A phenylalanine in a loop is the most distinctive feature of this site: three side chains from the antibody's heavy chain (VH) rest on it, while the light chain (VL) covers ground around it. The target is the glyoxalase/fosfomycin resistance/dioxygenase domain-containing protein from Bacillales, possibly one domain of it. The binder is an antibody Fv. Every structure here is modelled, and every verdict on binding comes from a computed interface score, not from an experiment.

Target sequence: MKNVSPFIYVKDVDKSLCYYKDVFNAQTEILMGKDGRTYHAQLIIGDETFVHFSDTFHKHPVSKNPHLIIECDSLEELERVYKRLIDDGGHAKVKLNKTFFNAYHAEVKDRLNGIIWVFNYFLDEHI

Starting Fv, VH then VL: VH: QVQLVQSGAEVKKPGSSVKVSCKASGGTIYNYVVSWVRQAPGQGLEWMGGIVPLFGKTNYAQKFQGRVTITADESTSTAYMELSSLRSEDTAVYYCARPDILSGLDDIIWGQGTMVTVSS VL: DIQMTQSPSTLSASVGDRVTITCRASRDIRRDLAWYQQKPGKAPKLLIYLAKSLQSGVPSRFSGSGSGTEFTLTISSLQPDDFATYYCQQDDGGLSSTFGGGTKVEIK

Structure prediction before any mutation:
Amino acid sequence: MKNVSPFIYVKDVDKSLCYYKDVFNAQTEILMGKDGRTYHAQLIIGDETFVHFSDTFHKHPVSKNPHLIIECDSLEELERVYKRLIDDGGHAKVKLNKTFFNAYHAEVKDRLNGIIWVFNYFLDEHI
Amino acid sequence: QVQLVQSGAEVKKPGSSVKVSCKASGGTIYNYVVSWVRQAPGQGLEWMGGIVPLFGKTNYAQKFQGRVTITADESTSTAYMELSSLRSEDTAVYYCARPDILSGLDDIIWGQGTMVTVSS
Amino acid sequence: DIQMTQSPSTLSASVGDRVTITCRASRDIRRDLAWYQQKPGKAPKLLIYLAKSLQSGVPSRFSGSGSGTEFTLTISSLQPDDFATYYCQQDDGGLSSTFGGGTKVEIK
Repeated sequence: MKNVSPFIYVKDVDKSLCYYKDVFNAQTEILMGKDGRTYHAQLIIGDETFVHFSDTFHKHPVSKNPHLIIECDSLEELERVYKRLIDDGGHAKVKLNKTFFNAYHAEVKDRLNGIIWVFNYFLDEHI
Repeated sequence: QVQLVQSGAEVKKPGSSVKVSCKASGGTIYNYVVSWVRQAPGQGLEWMGGIVPLFGKTNYAQKFQGRVTITADESTSTAYMELSSLRSEDTAVYYCARPDILSGLDDIIWGQGTMVTVSS
Repeated sequence: DIQMTQSPSTLSASVGDRVTITCRASRDIRRDLAWYQQKPGKAPKLLIYLAKSLQSGVPSRFSGSGSGTEFTLTISSLQPDDFATYYCQQDDGGLSSTFGGGTKVEIK
């Protein structure tokens, strides 16, 4: 086995790609599309983080409350994405805070798909 | 709705000890940081120490190191602060506090405070 | 332990004034700073967390700025409800903390 990636059923793959590409400053790759509609694609955050979005094909329920962890490169990056999700009508399940284990942390349920994004920026990189 | 209920006021002699309790009702303290803060009459806020009951992890302000012990009892959802070798300068209101981030509220829950009077 | 130096200790102001309170940390604390308001006989009320994030339900006339060692609380137009004592707090995940000495904001 080489990898494991999240696979999320959503109402509208094209809307999801457009939104998360902008929110995360991400790249997208269409994996299955027809007649200008996307049925399966991946969101690429940085070089190595992949999230798959799939149409329901009228056969699958949308994914409910998936949790995805993003390790951020800075507090500024974390805060920008956190605020964007909140300003777009998302709900902070855990507001941005400094934890006792030396990380900045937040948990936000987005408005578009109800994905719970868990953000961490770890400060302790030593022994 | 979580509340922190503290033990009642105490009058103590110099050289004795006091143990203040802080009980969570309508919730738990187990997976939270519980902090202890005091305020002498007419003075500012002073952080004494804290505990993460889940991990048994404690930390104390240097000023109180060696005199303060903070513990927790998971079964009763109660934290304790014990201050030994009491002096008149230890006369203060003692507060416990816990964050409320897991309930979707973005505030800190404070206990009602416990007045400890040290008189010779 | 980190030392927090808060100034001024007392400030006289009128309704409508712009009020500025400063805190200096003895070491770089990044953005691990909160601001509290306290009125007599009451527990402190959180205003600002992570130096500049406004607590829910706090009026937008309150703002925080700074990082590292220098921090500022600003009240853009003082209201009657804002006469109180204000504290900064260095807060490292709740398990290490230091309060500033406080600033009493009084009616002129």

Residues are numbered sequentially along each chain. The phenylalanine is target Phe100. In the starting model VH Val33, Val52 and Phe55 pack on it, and VH Ile101 packs on target Val94 and Asn97. On the VL side, Asp32 and Asp92 form salt bridges with target Lys98, Leu50 lies on target Leu96 and Tyr104, and Arg31 pairs with target Glu79. Each trial alters the running best, and a variant replaces it only by ranking better.

## Trial 1: VH Phe55, VL Leu50 and Gly93

The mutations are VH Phe55Pro, VL Leu50Tyr and VL Gly93Leu. Phe55, in CDR-H2, packs on target Phe100; Leu50, in CDR-L2, packs on Leu96 and Tyr104; Gly93, in CDR-L3, only grazes Lys98, Thr99 and Phe100. The variant ranks far worse than the starting design, which remains the running best. The model gives no reliable placement, so new contacts cannot be read. Proline lacks the aromatic ring that meets Phe100, which may contribute.

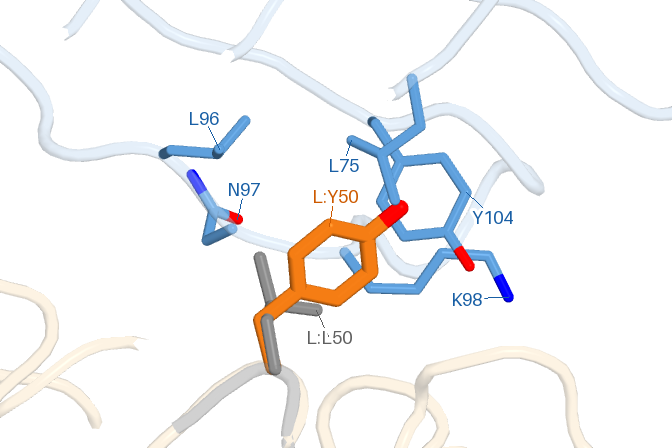
VL Leu50Tyr laid onto the earlier design's pose, with the old side chain gray, the new one orange, and target Leu75, Leu96, Asn97, Lys98 and Tyr104 blue. Throughout, dashed lines are the polar contacts of just the one model drawn; the description keeps to bonds found in a majority of the models.

## Trial 2: VL Arg30, Arg31 and Tyr49

Three VL mutations come together: Arg30Leu, Arg31Tyr and Tyr49Asp. In CDR-L1, Arg30 packs on target Leu123, while Arg31 packs on Leu75 and forms a salt bridge with Glu79. Tyr49, a framework residue, lightly meets Lys95 and Leu96. In silico the variant underperforms the running best by a large margin and is dropped. Its pose is too uncertain to show what replaces those contacts. One possible factor is the charged Asp49 beside nonpolar Leu96.

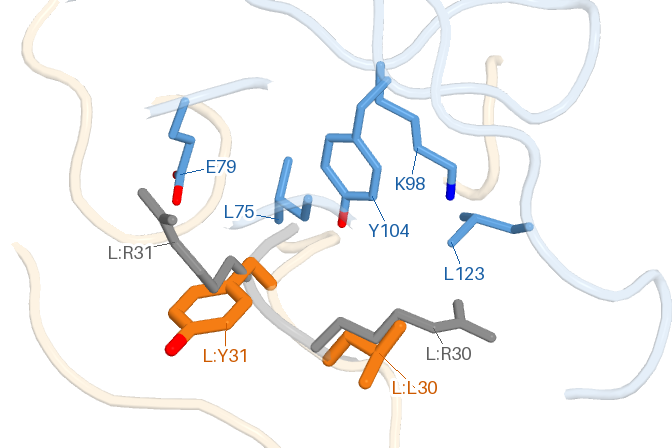
VL Arg30Leu and Arg31Tyr near target Leu75, Glu79, Lys98, Tyr104 and Leu123.

## Trial 3: VH Ile101, VL Arg31 and Tyr49

Here VH Ile101Gly joins VL Arg31Pro and Tyr49Ala. Ile101, in CDR-H3, packs on target Val94 and Asn97; Arg31 and Tyr49 hold the contacts described above. By the score the variant is far inferior, and the running best stands. No dependable interface emerges from the model. Glycine has no side chain to fill the place of isoleucine, a likely but unisolated part of the loss.

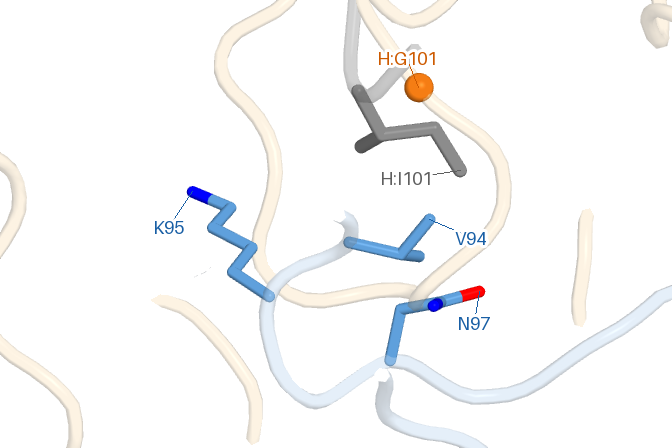
VH Ile101Gly laid onto the earlier design's pose, with target Val94, Lys95 and Asn97.

## Trial 4: VH Gly104, VL Tyr49 and Leu95

The mutations are VH Gly104Gln, VL Tyr49Trp and VL Leu95Tyr. Gly104, in CDR-H3, has no steady target contact; Tyr49 grazes Lys95 and Leu96; Leu95, in CDR-L3, grazes Phe100. The variant ranks level with the running best, so it is not carried forward. Gln104 now brushes target His91, Trp49 keeps only a light touch on Leu96, and Tyr95 still just reaches Phe100. Light contacts exchanged for light contacts probably explain the flat result.

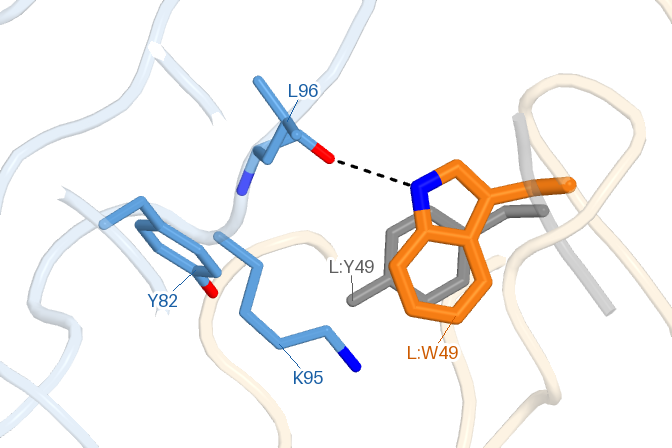
VL Tyr49Trp near target Tyr82, Lys95 and Leu96.

## Trial 5: VH Ile101, VL Arg30 and Leu50

VH Ile101Asn is combined with VL Arg30Trp and Leu50Arg. Ile101 packs on target Val94 and Asn97, Arg30 on Leu123, and Leu50 on Leu96 and Tyr104. This variant ranks far worse and leaves the running best unchanged. The new contacts are unresolved, for want of a trustworthy pose. Asn101 and Arg50 both put polarity where nonpolar side chains had packed, a plausible cost.

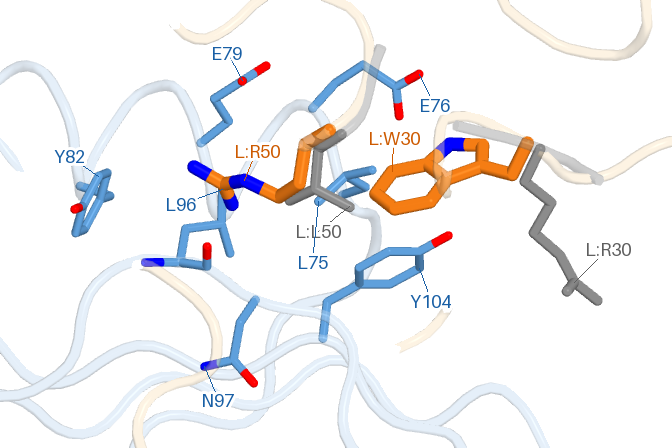
VL Leu50Arg and Arg30Trp laid onto the earlier design's pose, with target Leu75, Glu76, Glu79, Tyr82, Leu96, Asn97 and Tyr104.

## Trial 6: VH Ile101, VL Asp32 and Leu50

VH Ile101Asn appears again, now with VL Asp32Asn and Leu50Asp. Asp32, in CDR-L1, packs on target Lys98 and Tyr104, forms a salt bridge with Lys98 and hydrogen-bonds to Tyr104; Ile101 and Leu50 make their usual nonpolar contacts. The variant is inferior by a wide margin, and the running best continues. The model cannot place it confidently. Neutral Asn32 cannot form a salt bridge with Lys98, which may be one reason among three.

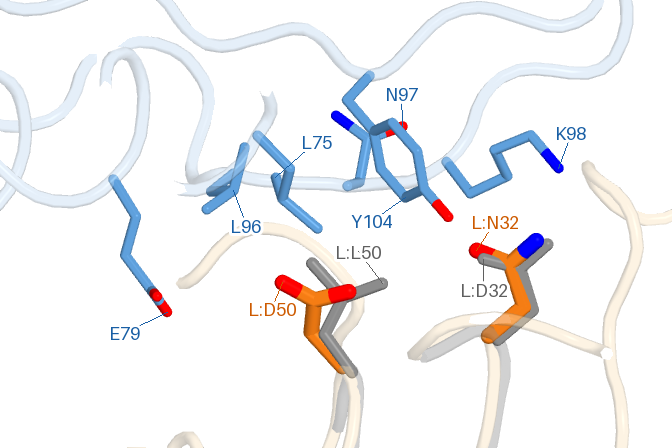
VL Leu50Asp and Asp32Asn laid onto the earlier design's pose, with target Leu75, Glu79, Leu96, Asn97, Lys98 and Tyr104.

## Trial 7: VL Arg31, Leu50 and Gln55

All three mutations are in VL: Arg31Ile, Leu50Trp and Gln55Lys. Arg31 packs on target Leu75 and pairs with Glu79, Leu50 packs on Leu96 and Tyr104, and Gln55, in CDR-L2, has no steady contact. Against the running best, which is kept, the variant ranks far worse. Its contacts are left undefined by a doubtful pose. Tryptophan is much larger than leucine and may not fit at position 50.

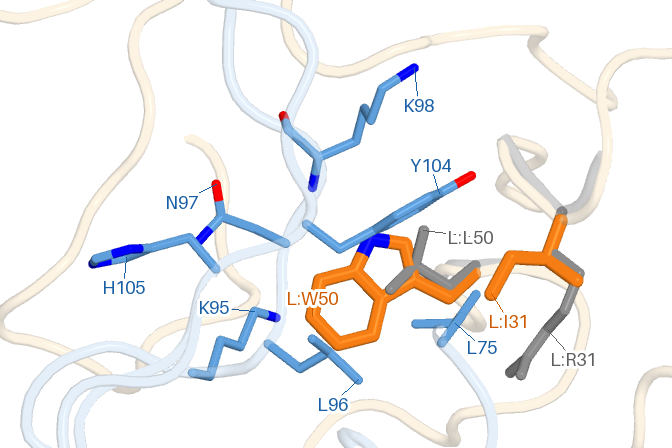
VL Leu50Trp and Arg31Ile laid onto the earlier design's pose, with target Leu75, Lys95, Leu96, Asn97, Lys98, Tyr104 and His105.

## Trial 8: VH Leu102, VL Arg31 and Leu95

The mutations are VH Leu102Tyr, VL Arg31Leu and VL Leu95Phe. Leu102, in CDR-H3, grazes target Lys93 and Val94; Arg31 packs on Leu75 and pairs with Glu79; Leu95 grazes Phe100. The variant far outperforms its predecessor in silico and becomes the running best.

The modelled pose shifts. Tyr102 packs on target Phe101 and His105, and its backbone hydrogen-bonds to Asn97. Leu31 keeps Leu75 but gives up the salt bridge, and Phe95 packs on Phe100. Elsewhere, VH Ile101 moves onto Phe100, the backbone of VH Gly104 hydrogen-bonds to Asn97, and VL Arg30 hydrogen-bonds to Tyr104. The larger aromatic side chains probably help by covering more surface, though no mutation is isolated.

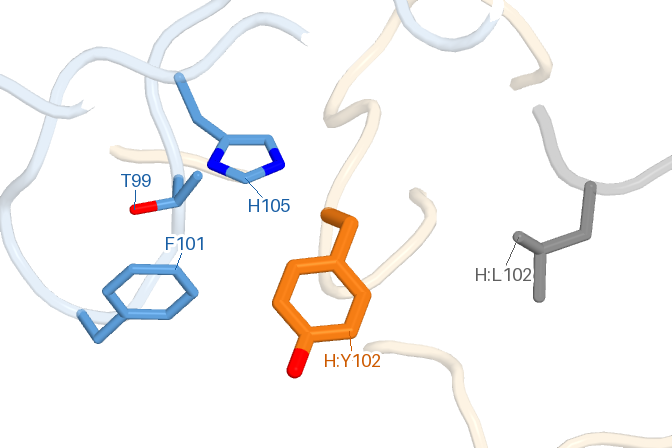
VH Leu102Tyr, with the old binder laid onto the new pose, near target Thr99, Phe101 and His105.

## Trial 9: VH Tyr32 and Phe55, VL Leu31

VH Tyr32His and Phe55Tyr join VL Leu31Arg, which restores the original arginine. Tyr32, in CDR-H1, has no steady contact; Phe55 packs on target Phe100, and Leu31 on Leu75. The variant ranks worse, so the running best holds. Tyr55 still packs on Phe100, and Arg31 regains Glu79. Meanwhile VL Lys52 loses its own salt bridge with Glu79, VH Tyr102 loses His105, and VL Asp32 no longer packs on Tyr104. One salt bridge replacing another may bring little net gain.

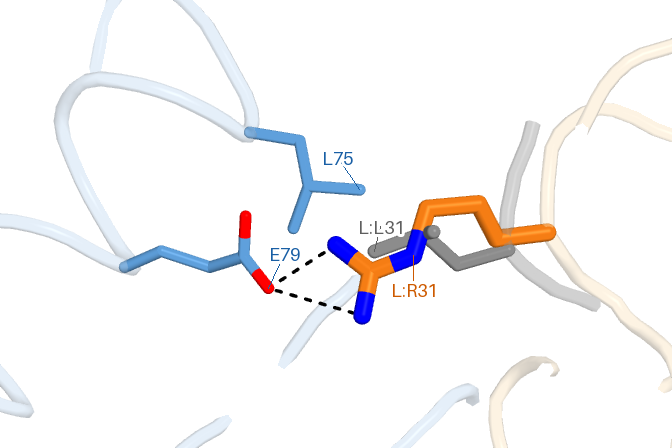
VL Leu31Arg near target Leu75 and Glu79.

## Trial 10: VH Asp106, VL Arg30 and Asp92

The mutations are VH Asp106Pro, VL Arg30Gly and VL Asp92Lys. Asp106, in CDR-H3, grazes target Lys95. Arg30 packs on Tyr104 and Leu123 and hydrogen-bonds to Tyr104, despite lying near like-charged Lys98. Asp92, in CDR-L3, forms a salt bridge with Lys98. The score places this variant far below the running best, which is retained. No firm pose supports a new contact map. Lys92 would bring positive charge towards Lys98, a likely source of repulsion.

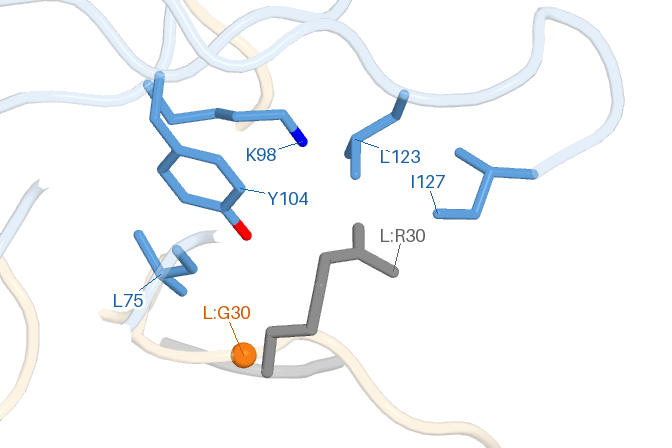
VL Arg30Gly laid onto the earlier design's pose, with target Leu75, Lys98, Tyr104, Leu123 and Ile127.

## Trial 11: VH Val33 and Val52, VL Gly93

VH Val33Phe and Val52Trp are paired with VL Gly93Lys. Both valines pack on target Phe100, and Gly93 skims Lys98, Thr99 and Phe100. The variant is far inferior by the score, leaving the running best in place. The altered interface cannot be modelled with confidence. All three new side chains are larger than the old ones, so crowding around Phe100 is a reasonable suspicion.

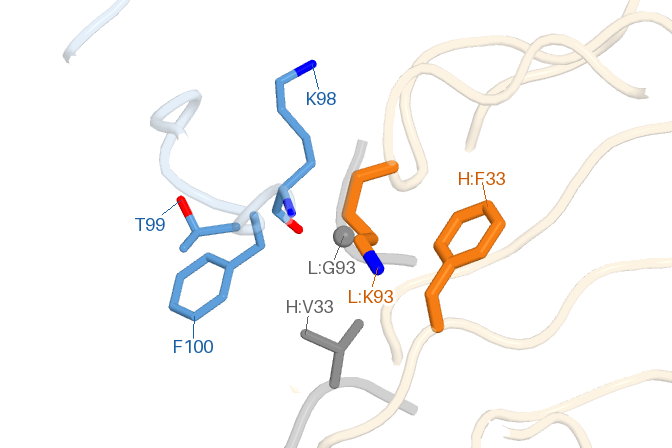
VL Gly93Lys and VH Val33Phe near target Lys98, Thr99 and Phe100.

## Trial 12: VH Tyr102, VL Leu31 and Asp32

The mutations are VH Tyr102Phe, VL Leu31Gln and VL Asp32Gly. Tyr102 packs on target Phe101 and His105, with a backbone hydrogen bond to Asn97; Leu31 packs on Leu75; Asp32 engages Lys98 and Tyr104. The variant severely underperforms in silico, and the running best survives. Its new contacts remain unknown. Gly32 has no charge to offer Lys98, which may account for part of the drop.

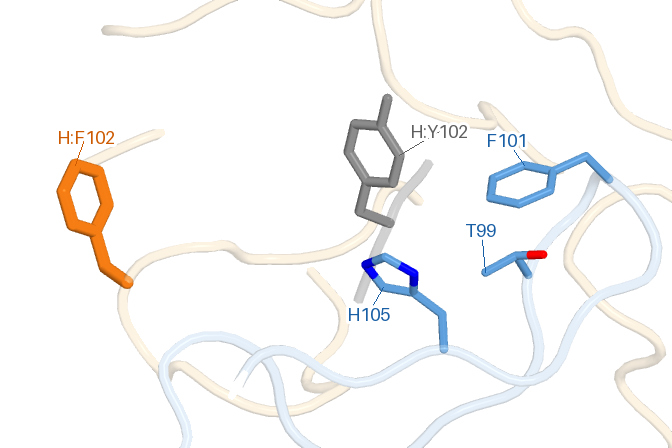
VH Tyr102Phe laid onto the earlier design's pose, with target Thr99, Phe101 and His105.

## Trial 13: VH Val52 and Phe55, VL Leu50

VH Val52Ile and Phe55Tyr accompany VL Leu50Val. The two VH residues pack on target Phe100; Leu50 now packs on Leu96, Asn97 and Tyr104. The variant ranks far worse, and the running best stays. Yet all three replacements keep their predecessors' contacts. The visible losses are elsewhere: VL Asp32 stops packing on Tyr104, and VL Phe95 leaves Phe100. These contacts do not fully explain so large a drop.

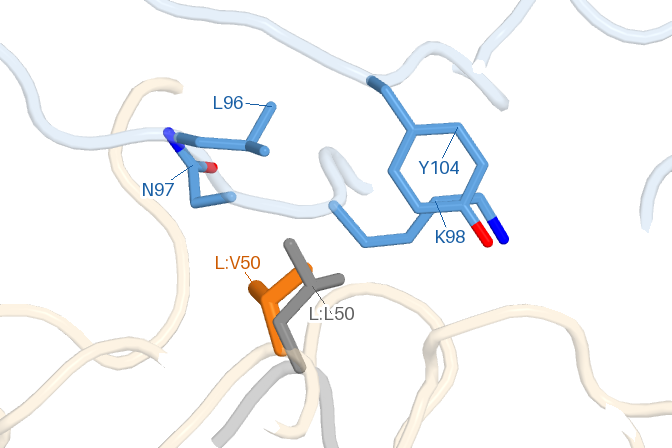
VL Leu50Val near target Leu96, Asn97, Lys98 and Tyr104.

## Trial 14: VH Thr58 and Pro99, VL Asp92

The mutations are VH Thr58Ile, VH Pro99Val and VL Asp92Met. Neither Thr58, in CDR-H2, nor Pro99, in CDR-H3, steadily touches the target; Asp92 forms a salt bridge with Lys98. The variant ranks better and becomes the running best. Ile58 and Val99 remain without contacts. Met92 trades the salt bridge for packing on Lys98, Phe100 and Asn102, and a backbone-to-backbone hydrogen bond appears between VL Gly93 and Lys98. The longer, uncharged methionine probably suits Phe100 better, though the VH mutations could also matter.

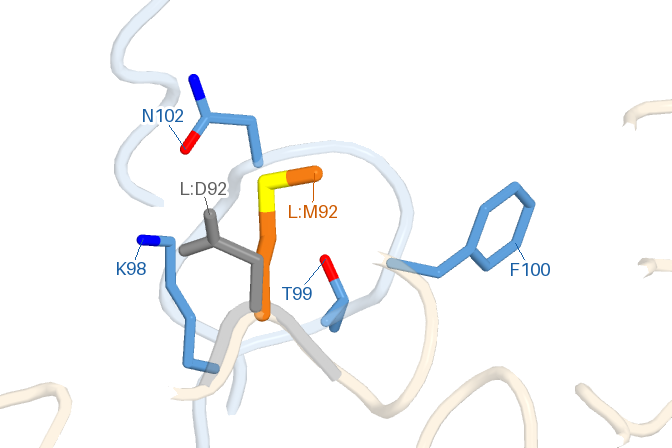
VL Asp92Met near target Lys98, Thr99, Phe100 and Asn102.

## Trial 15: VH Ile101, VL Ile29 and Leu50

VH Ile101Val is joined by VL Ile29Leu and Leu50Asn. Ile101 packs on target Phe100, Ile29, in CDR-L1, grazes Tyr104, and Leu50 packs on Leu96, Asn97 and Tyr104. By the score the variant is far inferior, so the running best persists. The model offers no secure view of the new contacts. Polar Asn50 is a poorer partner for Leu96, a possible contributor.

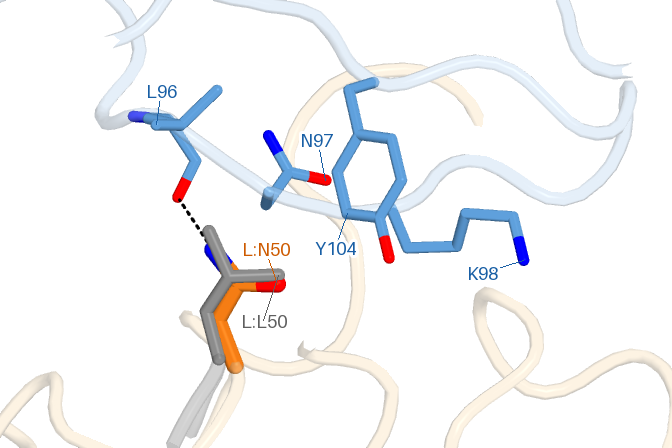
VL Leu50Asn near target Leu96, Asn97, Lys98 and Tyr104.

## Trial 16: VH Val33 and Ile101, VL Gly93

The mutations are VH Val33Leu, VH Ile101Val and VL Gly93Thr. Val33 and Ile101 pack on target Phe100, and Gly93 has its backbone hydrogen bond with Lys98. The variant ranks far worse and is not adopted. Leu33 loses Phe100, whereas Val101 keeps it and adds a backbone-to-backbone hydrogen bond. VH Tyr102 gains contacts with His105 and Glu107. Thr93 packs on Lys98 without the former hydrogen bond, and VL Met92 loses all its packing. Threonine's extra bulk may disturb that neighbour.

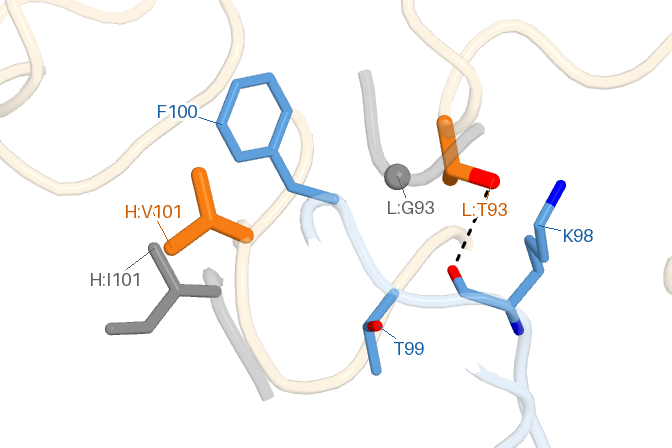
VH Ile101Val and VL Gly93Thr near target Lys98, Thr99 and Phe100.

## What this target wants from a binder

The variant from trial 14 is the overall best. It ranks far better than the starting design, with a moderately confident predicted interface.

Final Fv, VH then VL: VH: QVQLVQSGAEVKKPGSSVKVSCKASGGTIYNYVVSWVRQAPGQGLEWMGGIVPLFGKINYAQKFQGRVTITADESTSTAYMELSSLRSEDTAVYYCARVDIYSGLDDIIWGQGTMVTVSS VL: DIQMTQSPSTLSASVGDRVTITCRASRDIRLDLAWYQQKPGKAPKLLIYLAKSLQSGVPSRFSGSGSGTEFTLTISSLQPDDFATYYCQQDMGGFSSTFGGGTKVEIK

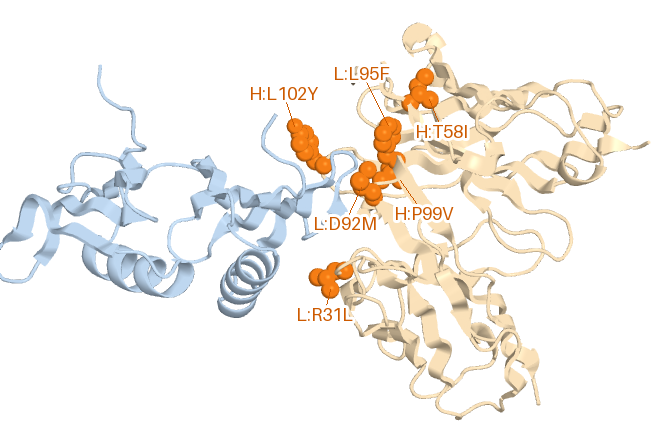
The whole final complex, with the target pale blue, the binder pale orange, and side chains that differ from the start as orange spheres.

The predictions favor a nonpolar cluster around target Phe100: VH Val33, Val52, Phe55 and Ile101, with VL Met92 and Phe95. Larger residues at VH 33 and 52 appear only in losing sets, as do glycine, asparagine and valine at VH 101. Tyrosine at VH 55 keeps the contact, but both sets containing it rank worse. At VH 102, tyrosine serves target Phe101 and His105.

On the VL side, the predictions favor keeping Asp32 for Lys98 and Tyr104, Arg30 for Leu75, Tyr104 and Leu123, and Leu50 for Leu96, Asn97 and Tyr104. All six replacements at position 50, whether larger, smaller, polar or charged, sit in sets that rank far worse, though always with other mutations. Leucine at VL 31 suits Leu75, and the salt bridge to Glu79 seems dispensable. Glycine is the safest choice at VL 93, where every side chain tried falls in a losing set.

The main things to avoid are positive charge near Lys98, polar residues in the nonpolar patches, and added bulk beside Phe100 without a checked fit. Since mutations were always tested in groups, these remain leanings; single mutations would show which ones matter.